Researcher: The target is the nucleoid-associated protein CT_335 from Chlamydiaceae.

Its sequence is: MGSGYAKKKKEAKLMERQFMEMEASLEQKRFSGEAGNGLVSVTINGKCDLVDVRIKPDCLDPEDPEVVADLFRAAFKAAKAALDSEMSAMQMGMPF

The starting nanobody is: EVQLVESGGGLVQPGGSLRLSCAASGRTDRILLNGWFRQAPGKGRELVASINGRTGRTYYPDSVEGRFTISRDNAKRMVYLQMNSLRAEDTAVYYCAAFVRVSPTDSEDYWGQGTQVTVSS

What is the site like?

Modeller: It is largely acidic. With each chain numbered sequentially, the target presents Asp58, Asp61, Glu63 and Asp64, then a helix carrying Glu66, Val67, Asp70, Leu71, Arg73, Ala74 and Lys77. Its Ala35, Gly36 and Asn37 lie alongside. Every structure and binding effect here is computed, with nothing measured.

Researcher: Replacements are always in the binder. Its CDR2 Asn52 hydrogen-bonds to target Asp61 and Asp64, and its Tyr59 to target Asp58. With p.Asn52Gln and p.Tyr59Leu, which way would binding move?

Modeller: Downward, the prediction says. Gln52 and Leu59 only rest against target Asp61 and Asp58, and binder Leu33 leaves target Val67. The lost hydrogen bonds probably outweigh a new one from binder Arg54 to the target's Glu63 backbone.

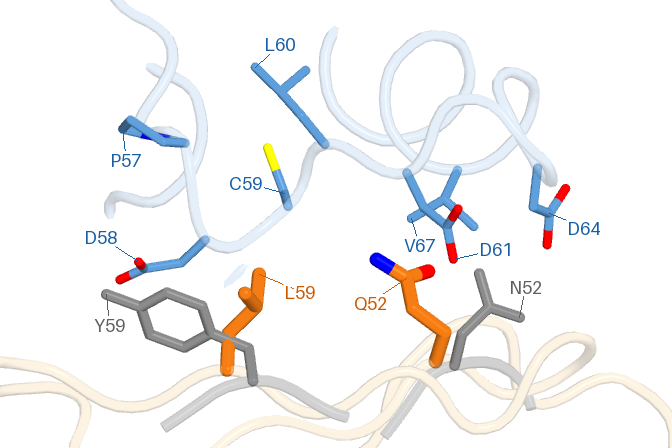
p.Asn52Gln and p.Tyr59Leu near target Asp58, Asp61 and Asp64, with old side chains gray, new ones orange and target residues blue. The close-ups each come from a single predicted structure, whose polar contacts are dashed; some don't hold up in repeat predictions, and the text doesn't count them.

Researcher: Binder Leu32 in CDR1 touches target Asp70, and Arg57 in CDR2 touches target Asp61. Do p.Leu32Val and p.Arg57Asn strengthen binding?

Modeller: No, predicted binding stays about the same, so neither is kept. Val32 meets target Val67, and Asn57 hydrogen-bonds to target Asp61 and Glu63. That may offset two lost links, from binder Arg101 to target Glu66 and from binder Ser107 to target Asp70.

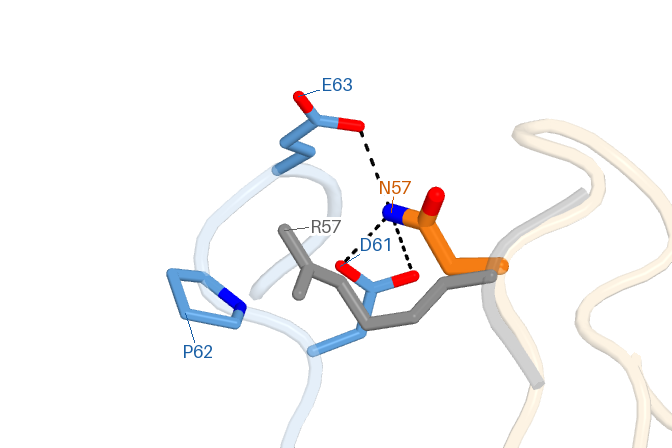
p.Arg57Asn beside target Asp61, Pro62 and Glu63.

Researcher: Binder Leu32 and Leu33 lie against target Asp70 and Val67, while CDR2 Arg54 forms salt bridges with target Asp64 and Glu66. Do p.Leu32Phe, p.Leu33Asn and p.Arg54Lys give better affinity?

Modeller: No, far poorer predicted affinity, with no reliable placement on the target. Added bulk at 32 or lost hydrophobic contact at 33 could be responsible.

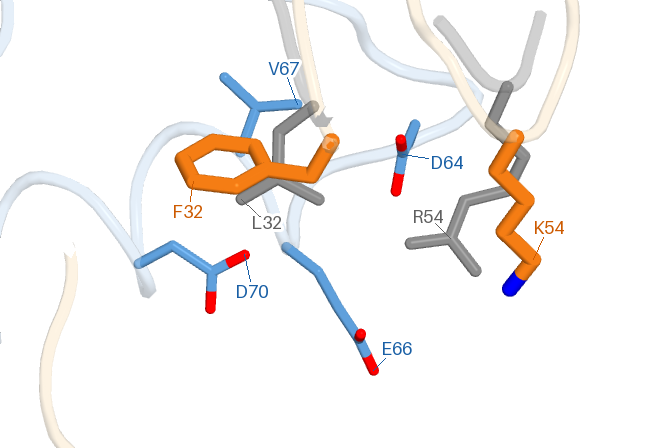
p.Arg54Lys and p.Leu32Phe with target Asp64, Glu66, Val67 and Asp70.

Researcher: Binder Arg54 pairs with those acids; in CDR3, Pro104 grazes target Arg73 and Ser107 hydrogen-bonds to target Asp70. Sort p.Arg54Asn, p.Pro104Leu and p.Ser107Lys together: stronger, weaker or unchanged?

Modeller: A much weaker predicted binder, whose position is too uncertain to show contacts. Removing a positive charge beside two target acids is one plausible cost.

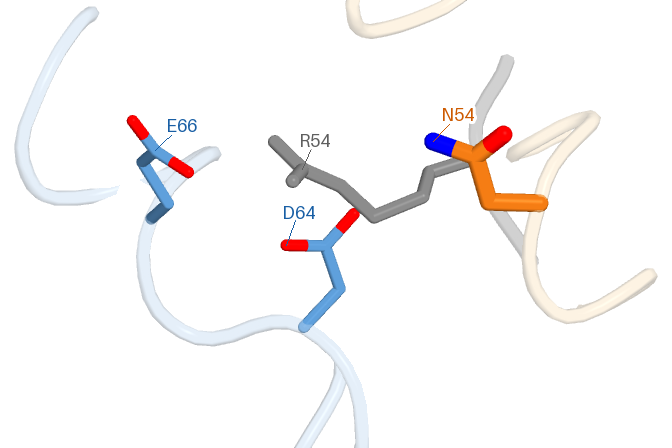
p.Arg54Asn near target Asp64 and Glu66.

Researcher: Binder Asn52 and Arg57 meet target Asp61, and CDR3 Phe99 sits on target Asp70, Leu71 and Ala74. Do p.Asn52Arg, p.Arg57Leu and p.Phe99Trp strengthen the hold?

Modeller: No, modelled binding gets far weaker, and no convincing complex forms. Larger residues at 52 and 99 may crowd the interface, while leucine at 57 offers the acidic loop no polar group.

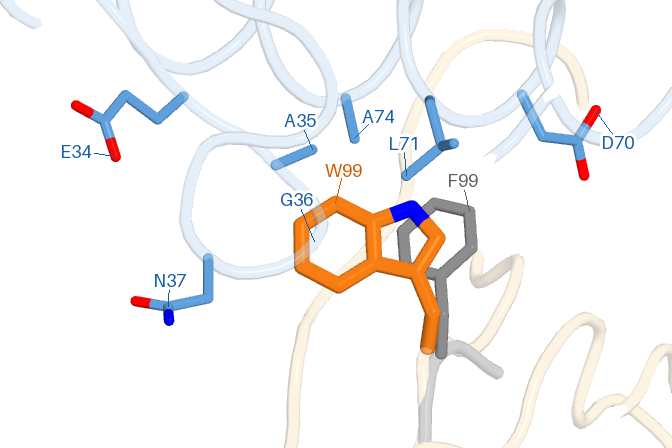
p.Phe99Trp, overlaid on the earlier design's pose, near target Asp70, Leu71 and Ala74.

Researcher: Binder Arg30 in CDR1 has no lasting contact, Arg54 bridges target Asp64 and Glu66, and CDR3 Thr105 bonds through its backbone to target Lys77. How does affinity change with p.Arg30Gly, p.Arg54Lys and p.Thr105Ile?

Modeller: Predicted affinity holds steady. Lys54 touches target Asp64 without salt bridges, and binder Asn52 loses its bond to target Asp61. Ile105 keeps the backbone bond, which needs no particular side chain. Retaining positive charge at 54 may suffice here.

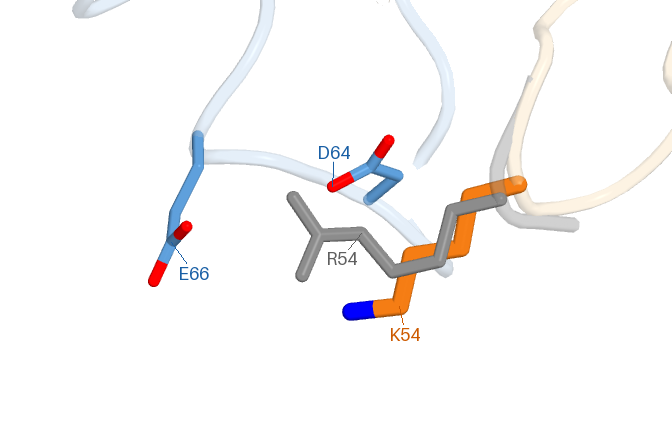
p.Arg54Lys beside target Asp64 and Glu66.

Researcher: Binder Thr55, Tyr59 and Thr105 hydrogen-bond to target Asp61, Asp58 and Lys77, respectively. Where would p.Thr55Tyr, p.Tyr59Ser and p.Thr105Ile move binding?

Modeller: Probably nowhere; the prediction stays flat. Tyr55 lies against target Glu63 and Asp64, Ser59 still bonds to target Asp58, and Ile105 only brushes the helix. New packing may compensate for the lost bonds.

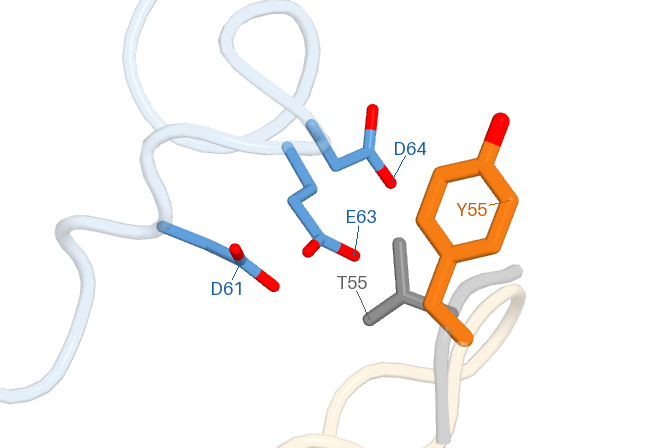
p.Thr55Tyr with target Asp61, Glu63 and Asp64.

Researcher: Binder Arg57 leans on target Asp61, and Thr105 bonds to target Lys77. Do p.Arg57Ser and p.Thr105Gly strengthen binding?

Modeller: No, predicted binding gets much weaker, without a dependable pose. Serine may be too short to reach the acidic loop, and glycine may loosen CDR3.

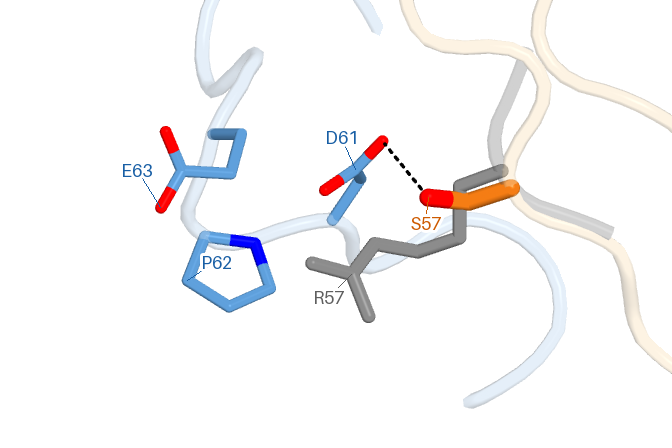
p.Arg57Ser near target Asp61, Pro62 and Glu63.

Researcher: Binder Asp109 in CDR3 touches target Ala35 and bonds to the target's Gly36 backbone. Does p.Asp109Glu, with p.Arg57Ser at the Asp61 contact, give better affinity?

Modeller: No, far poorer computed affinity, and again no trustworthy pose. Suspicion falls on the shared Ser57, although it never appears alone, and the longer glutamate could also disturb the backbone bond.

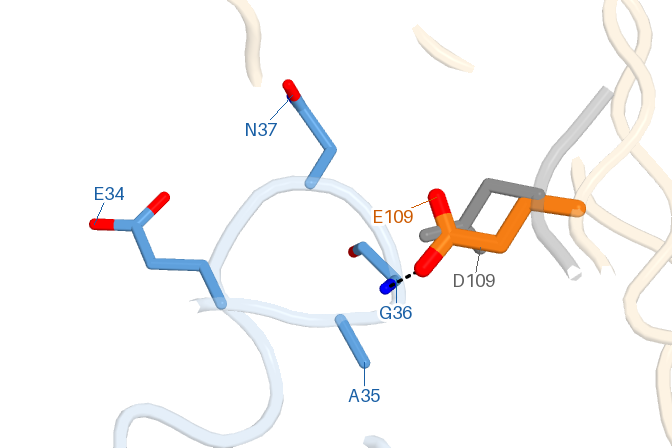
p.Asp109Glu beside target Ala35, Gly36 and Asn37.

Researcher: Binder Arg54 pairs with target acids, Phe99 covers target Leu71 and Ala74, and Pro104 skims target Arg73. How would you class p.Arg54Lys, p.Phe99Asp and p.Pro104Ser together?

Modeller: As a far weaker predicted binder, with no settled placement. Lys54 is tolerated in another design, so I suspect Asp99, which would put negative charge on a hydrophobic patch beside target Asp70.

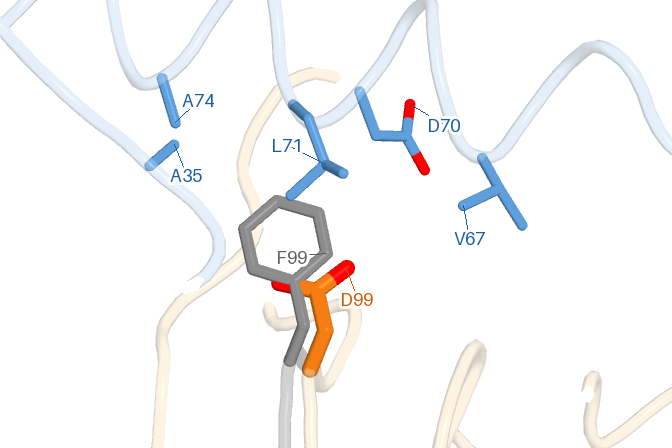
p.Phe99Asp with target Asp70, Leu71 and Ala74.

Researcher: Binder Leu33 contacts target Val67, and Asn52 bonds to target Asp61 and Asp64. Do p.Leu33Ile and p.Asn52Asp tighten the hold?

Modeller: No, expected binding gets far weaker, leaving the contacts unresolved. Aspartate exchanges a hydrogen-bond donor for a charge that probably repels both acids, though isoleucine's branching may also matter.

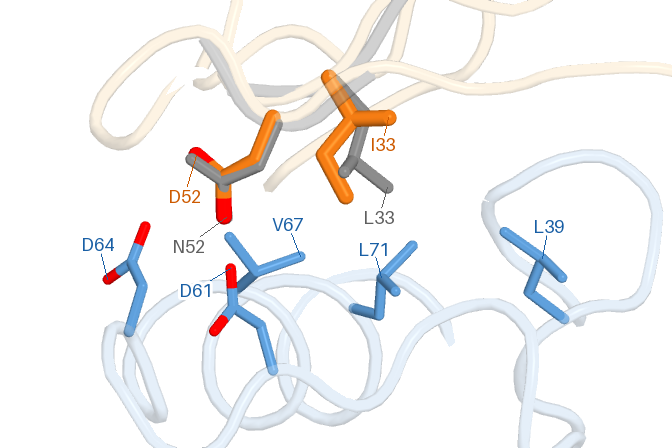
p.Leu33Ile and p.Asn52Asp, overlaid on the earlier design's pose, near target Asp61, Asp64 and Val67.

Researcher: In CDR2, binder Ser50 scarcely reaches target Asp58, while Tyr59 hydrogen-bonds to it. What happens to affinity with p.Ser50Asn and p.Tyr59Asn?

Modeller: Predicted affinity rises, and this succeeds the start as the best design so far. Both asparagines hydrogen-bond to the backbone of target Asp58, and Asn59 also packs against that residue. The paired amides may anchor this edge, though their separate contributions are unknown.

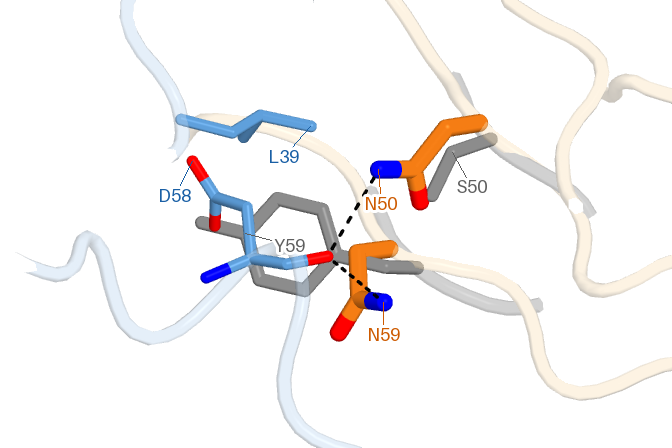
p.Tyr59Asn and p.Ser50Asn near target Leu39 and Asp58.

Researcher: Binder Leu32 touches target Asp70, while Thr55 and Thr105 bond to target Asp61 and Lys77. If the best design so far acquires p.Leu32Phe, p.Thr55Ser and p.Thr105Ile, where does binding go?

Modeller: Sharply downward in the prediction, with no credible pose. Phe32 appears in a second collapse, suggesting that its ring fits poorly, though Ser55 could also give up packing.

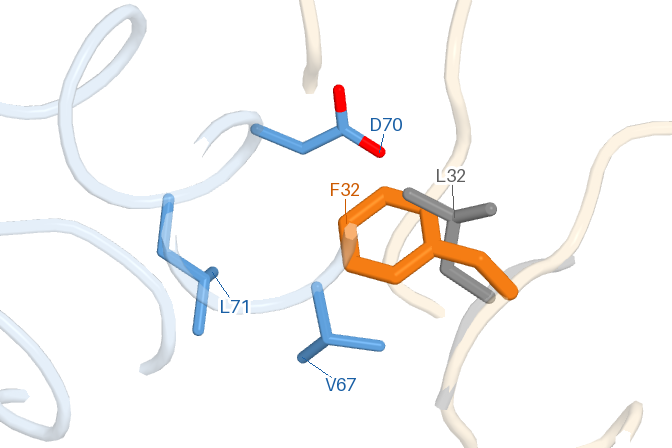
p.Leu32Phe beside target Val67, Asp70 and Leu71.

Researcher: Binder Leu32 and Ser107 meet target Asp70, and Thr105 bonds to target Lys77. Do p.Leu32Met, p.Thr105Ser and p.Ser107Arg strengthen binding?

Modeller: No, modelled binding gets weaker. Met32 spreads over target Glu66, Val67 and Asp70, and Arg107 forms a salt bridge with that aspartate. However, Arg107 also approaches target Arg73, and Ser105 loses the Lys77 bond. Those costs may outweigh the added contacts.

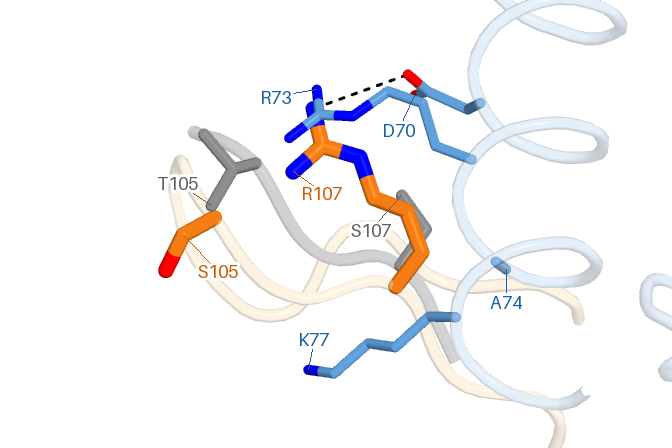
p.Ser107Arg and p.Thr105Ser with target Asp70, Arg73 and Lys77.

Researcher: Binder Leu32 and Ser107 still meet target Asp70, and Asn52 bonds to the acidic loop. Do p.Leu32Tyr, p.Asn52Arg and p.Ser107Glu improve affinity?

Modeller: No, predicted affinity is far poorer, and the binder finds no clear position. Bulk at 32 and 52 may obstruct it, while Glu107 could repel target Asp70.

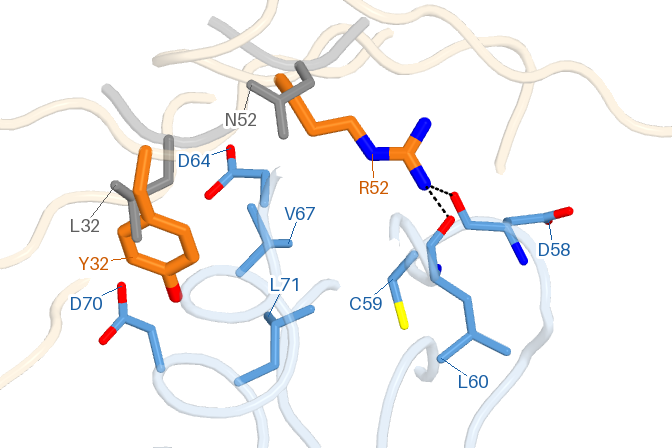
p.Asn52Arg and p.Leu32Tyr near target Asp58, Asp64, Val67 and Asp70.

Researcher: Binder Arg30 and Gly53 make no persistent contact, and Leu32 rests on target Asp70. Is a design with p.Arg30Gly, p.Leu32Glu and p.Gly53Ala stronger, weaker or unchanged?

Modeller: A stronger predicted binder, so all three carry forward. The contacts do not explain it: Glu32 sits against the like-charged target Asp70, and Gly30 and Ala53 have no steady target partner. Binder Arg54 also loses its bridge to target Glu66, and Ser107 its bond to target Asp70.

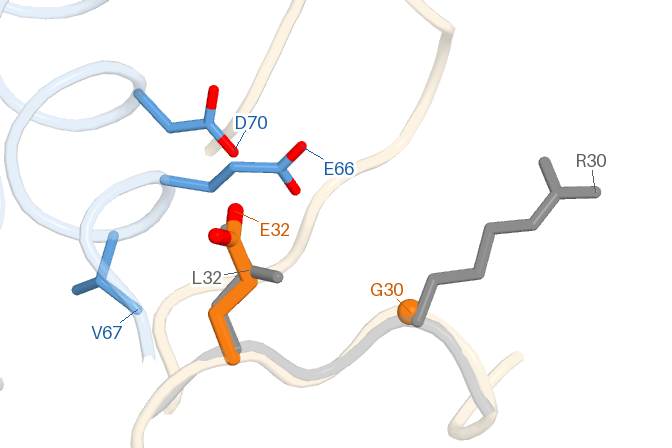
p.Leu32Glu and p.Arg30Gly with target Glu66, Val67 and Asp70.

Researcher: Binder Glu32 now touches target Asp70, while Asn50 and Asn59 bond to the target's Asp58 backbone. Do the reversions p.Glu32Leu, p.Asn50Ser and p.Asn59Tyr strengthen the hold?

Modeller: No, predicted binding gets weaker. Binder Arg54 and Ser107 regain their lost links and Tyr59 bonds to target Asp58, but both bonds to its backbone disappear. That supports a role for the asparagines, without separating them from Glu32.

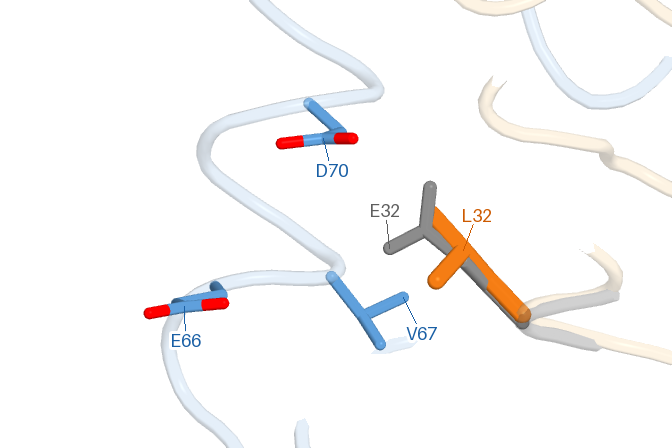
p.Glu32Leu beside target Glu66, Val67 and Asp70.

Researcher: Binder Arg54 bridges to target Asp64, Thr55 bonds to target Asp61, and Asp109 to the target's Gly36 backbone. How does affinity respond to p.Arg54Lys, p.Thr55Arg and p.Asp109Gly?

Modeller: Predicted affinity falls steeply. Lys54 keeps the bridge, but Arg55 shifts to the target's Glu63 backbone and Gly109 loses contact. Binder Asn52 and Arg57 also lose bonds to target Asp61 and Leu60. Extra positive charge apparently cannot replace this network.

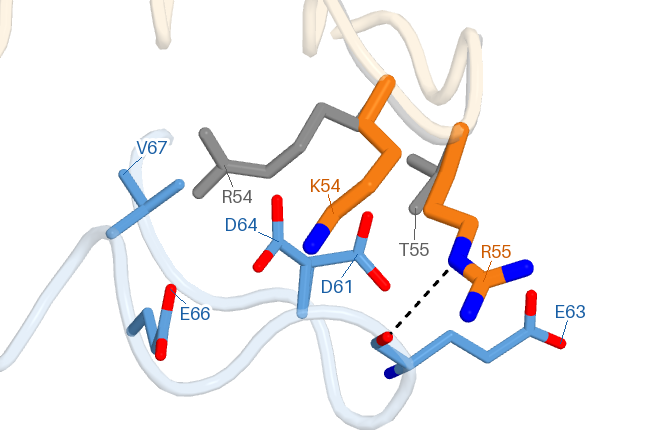
p.Thr55Arg and p.Arg54Lys near target Asp61, Glu63 and Asp64.

Researcher: Binder Glu32 touches target Asp70, Asn52 bonds to target Asp61 and Asp64, and Asn59 to the target's Asp58 backbone. Which way would p.Glu32Tyr, p.Asn52His and p.Asn59Tyr move binding?

Modeller: Far downward, as modelled. Tyr32 covers target Val67, Asp70 and Leu71, while binder Leu33 loses target Val67 and Phe99 loses target Asp70. His52 touches the loop without hydrogen bonds, and Tyr59 bonds to target Asp58 but no longer its backbone. The rings may displace better-fitting contacts.

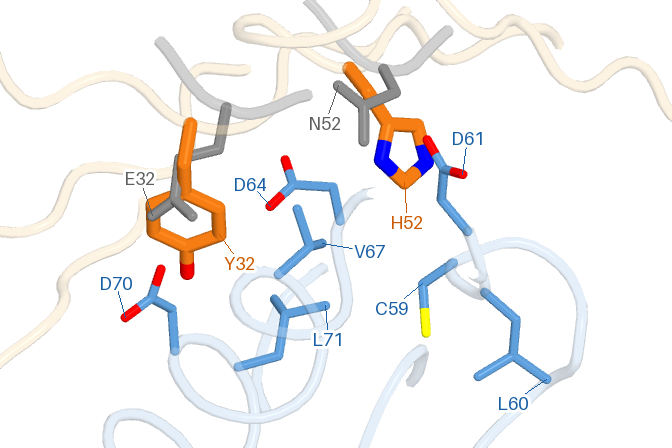
p.Asn52His and p.Glu32Tyr with target Asp61, Val67, Asp70 and Leu71.

Researcher: Which design is best overall?

Modeller: The one carrying p.Arg30Gly, p.Leu32Glu, p.Ser50Asn, p.Gly53Ala and p.Tyr59Asn. Its predicted binding is far better than the start's, with moderate confidence in the interface.

Its sequence is: EVQLVESGGGLVQPGGSLRLSCAASGRTDGIELNGWFRQAPGKGRELVANINARTGRTNYPDSVEGRFTISRDNAKRMVYLQMNSLRAEDTAVYYCAAFVRVSPTDSEDYWGQGTQVTVSS

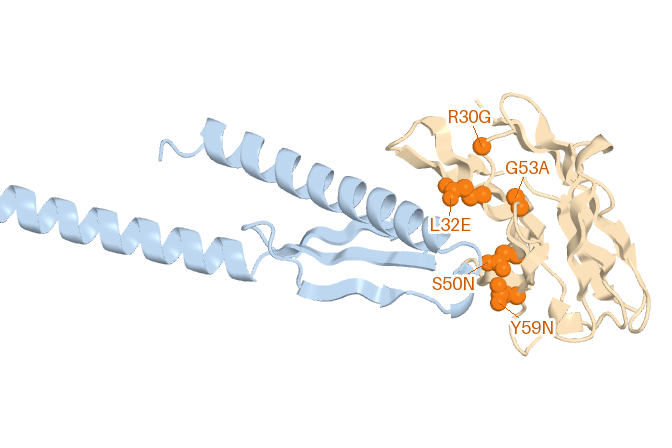
The whole final complex, with the target pale blue, the binder pale orange and side chains that differ from the start as orange spheres.

Researcher: What does this target want from a binder?

Modeller: The predictions favor compact hydrogen-bonding side chains in CDR2: Asn50 and Asn59 at the target's Asp58 backbone, and Asn52 and Thr55 at its acidic loop. They also favor positive charge at binder position 54 and a polar residue longer than serine at 57.

Along the target helix, they favor the binder's hydrophobic Leu33 and Phe99, with Arg101 pairing with target Glu66 and Asp70, and Asp106 with target Lys77. Binder Asp109 holds the target's Gly36 backbone, while framework Phe37 and Trp111 rest on target Asn37. Binder Gly30, Glu32 and Ala53 are favored as a group, for unclear reasons.

Designs fare worse in the predictions with aromatic rings at 32, any tested replacement at 33, 52, 99 or 109, or long charged residues at 107. Because the replacements always come in combinations, each single-position preference remains an inference.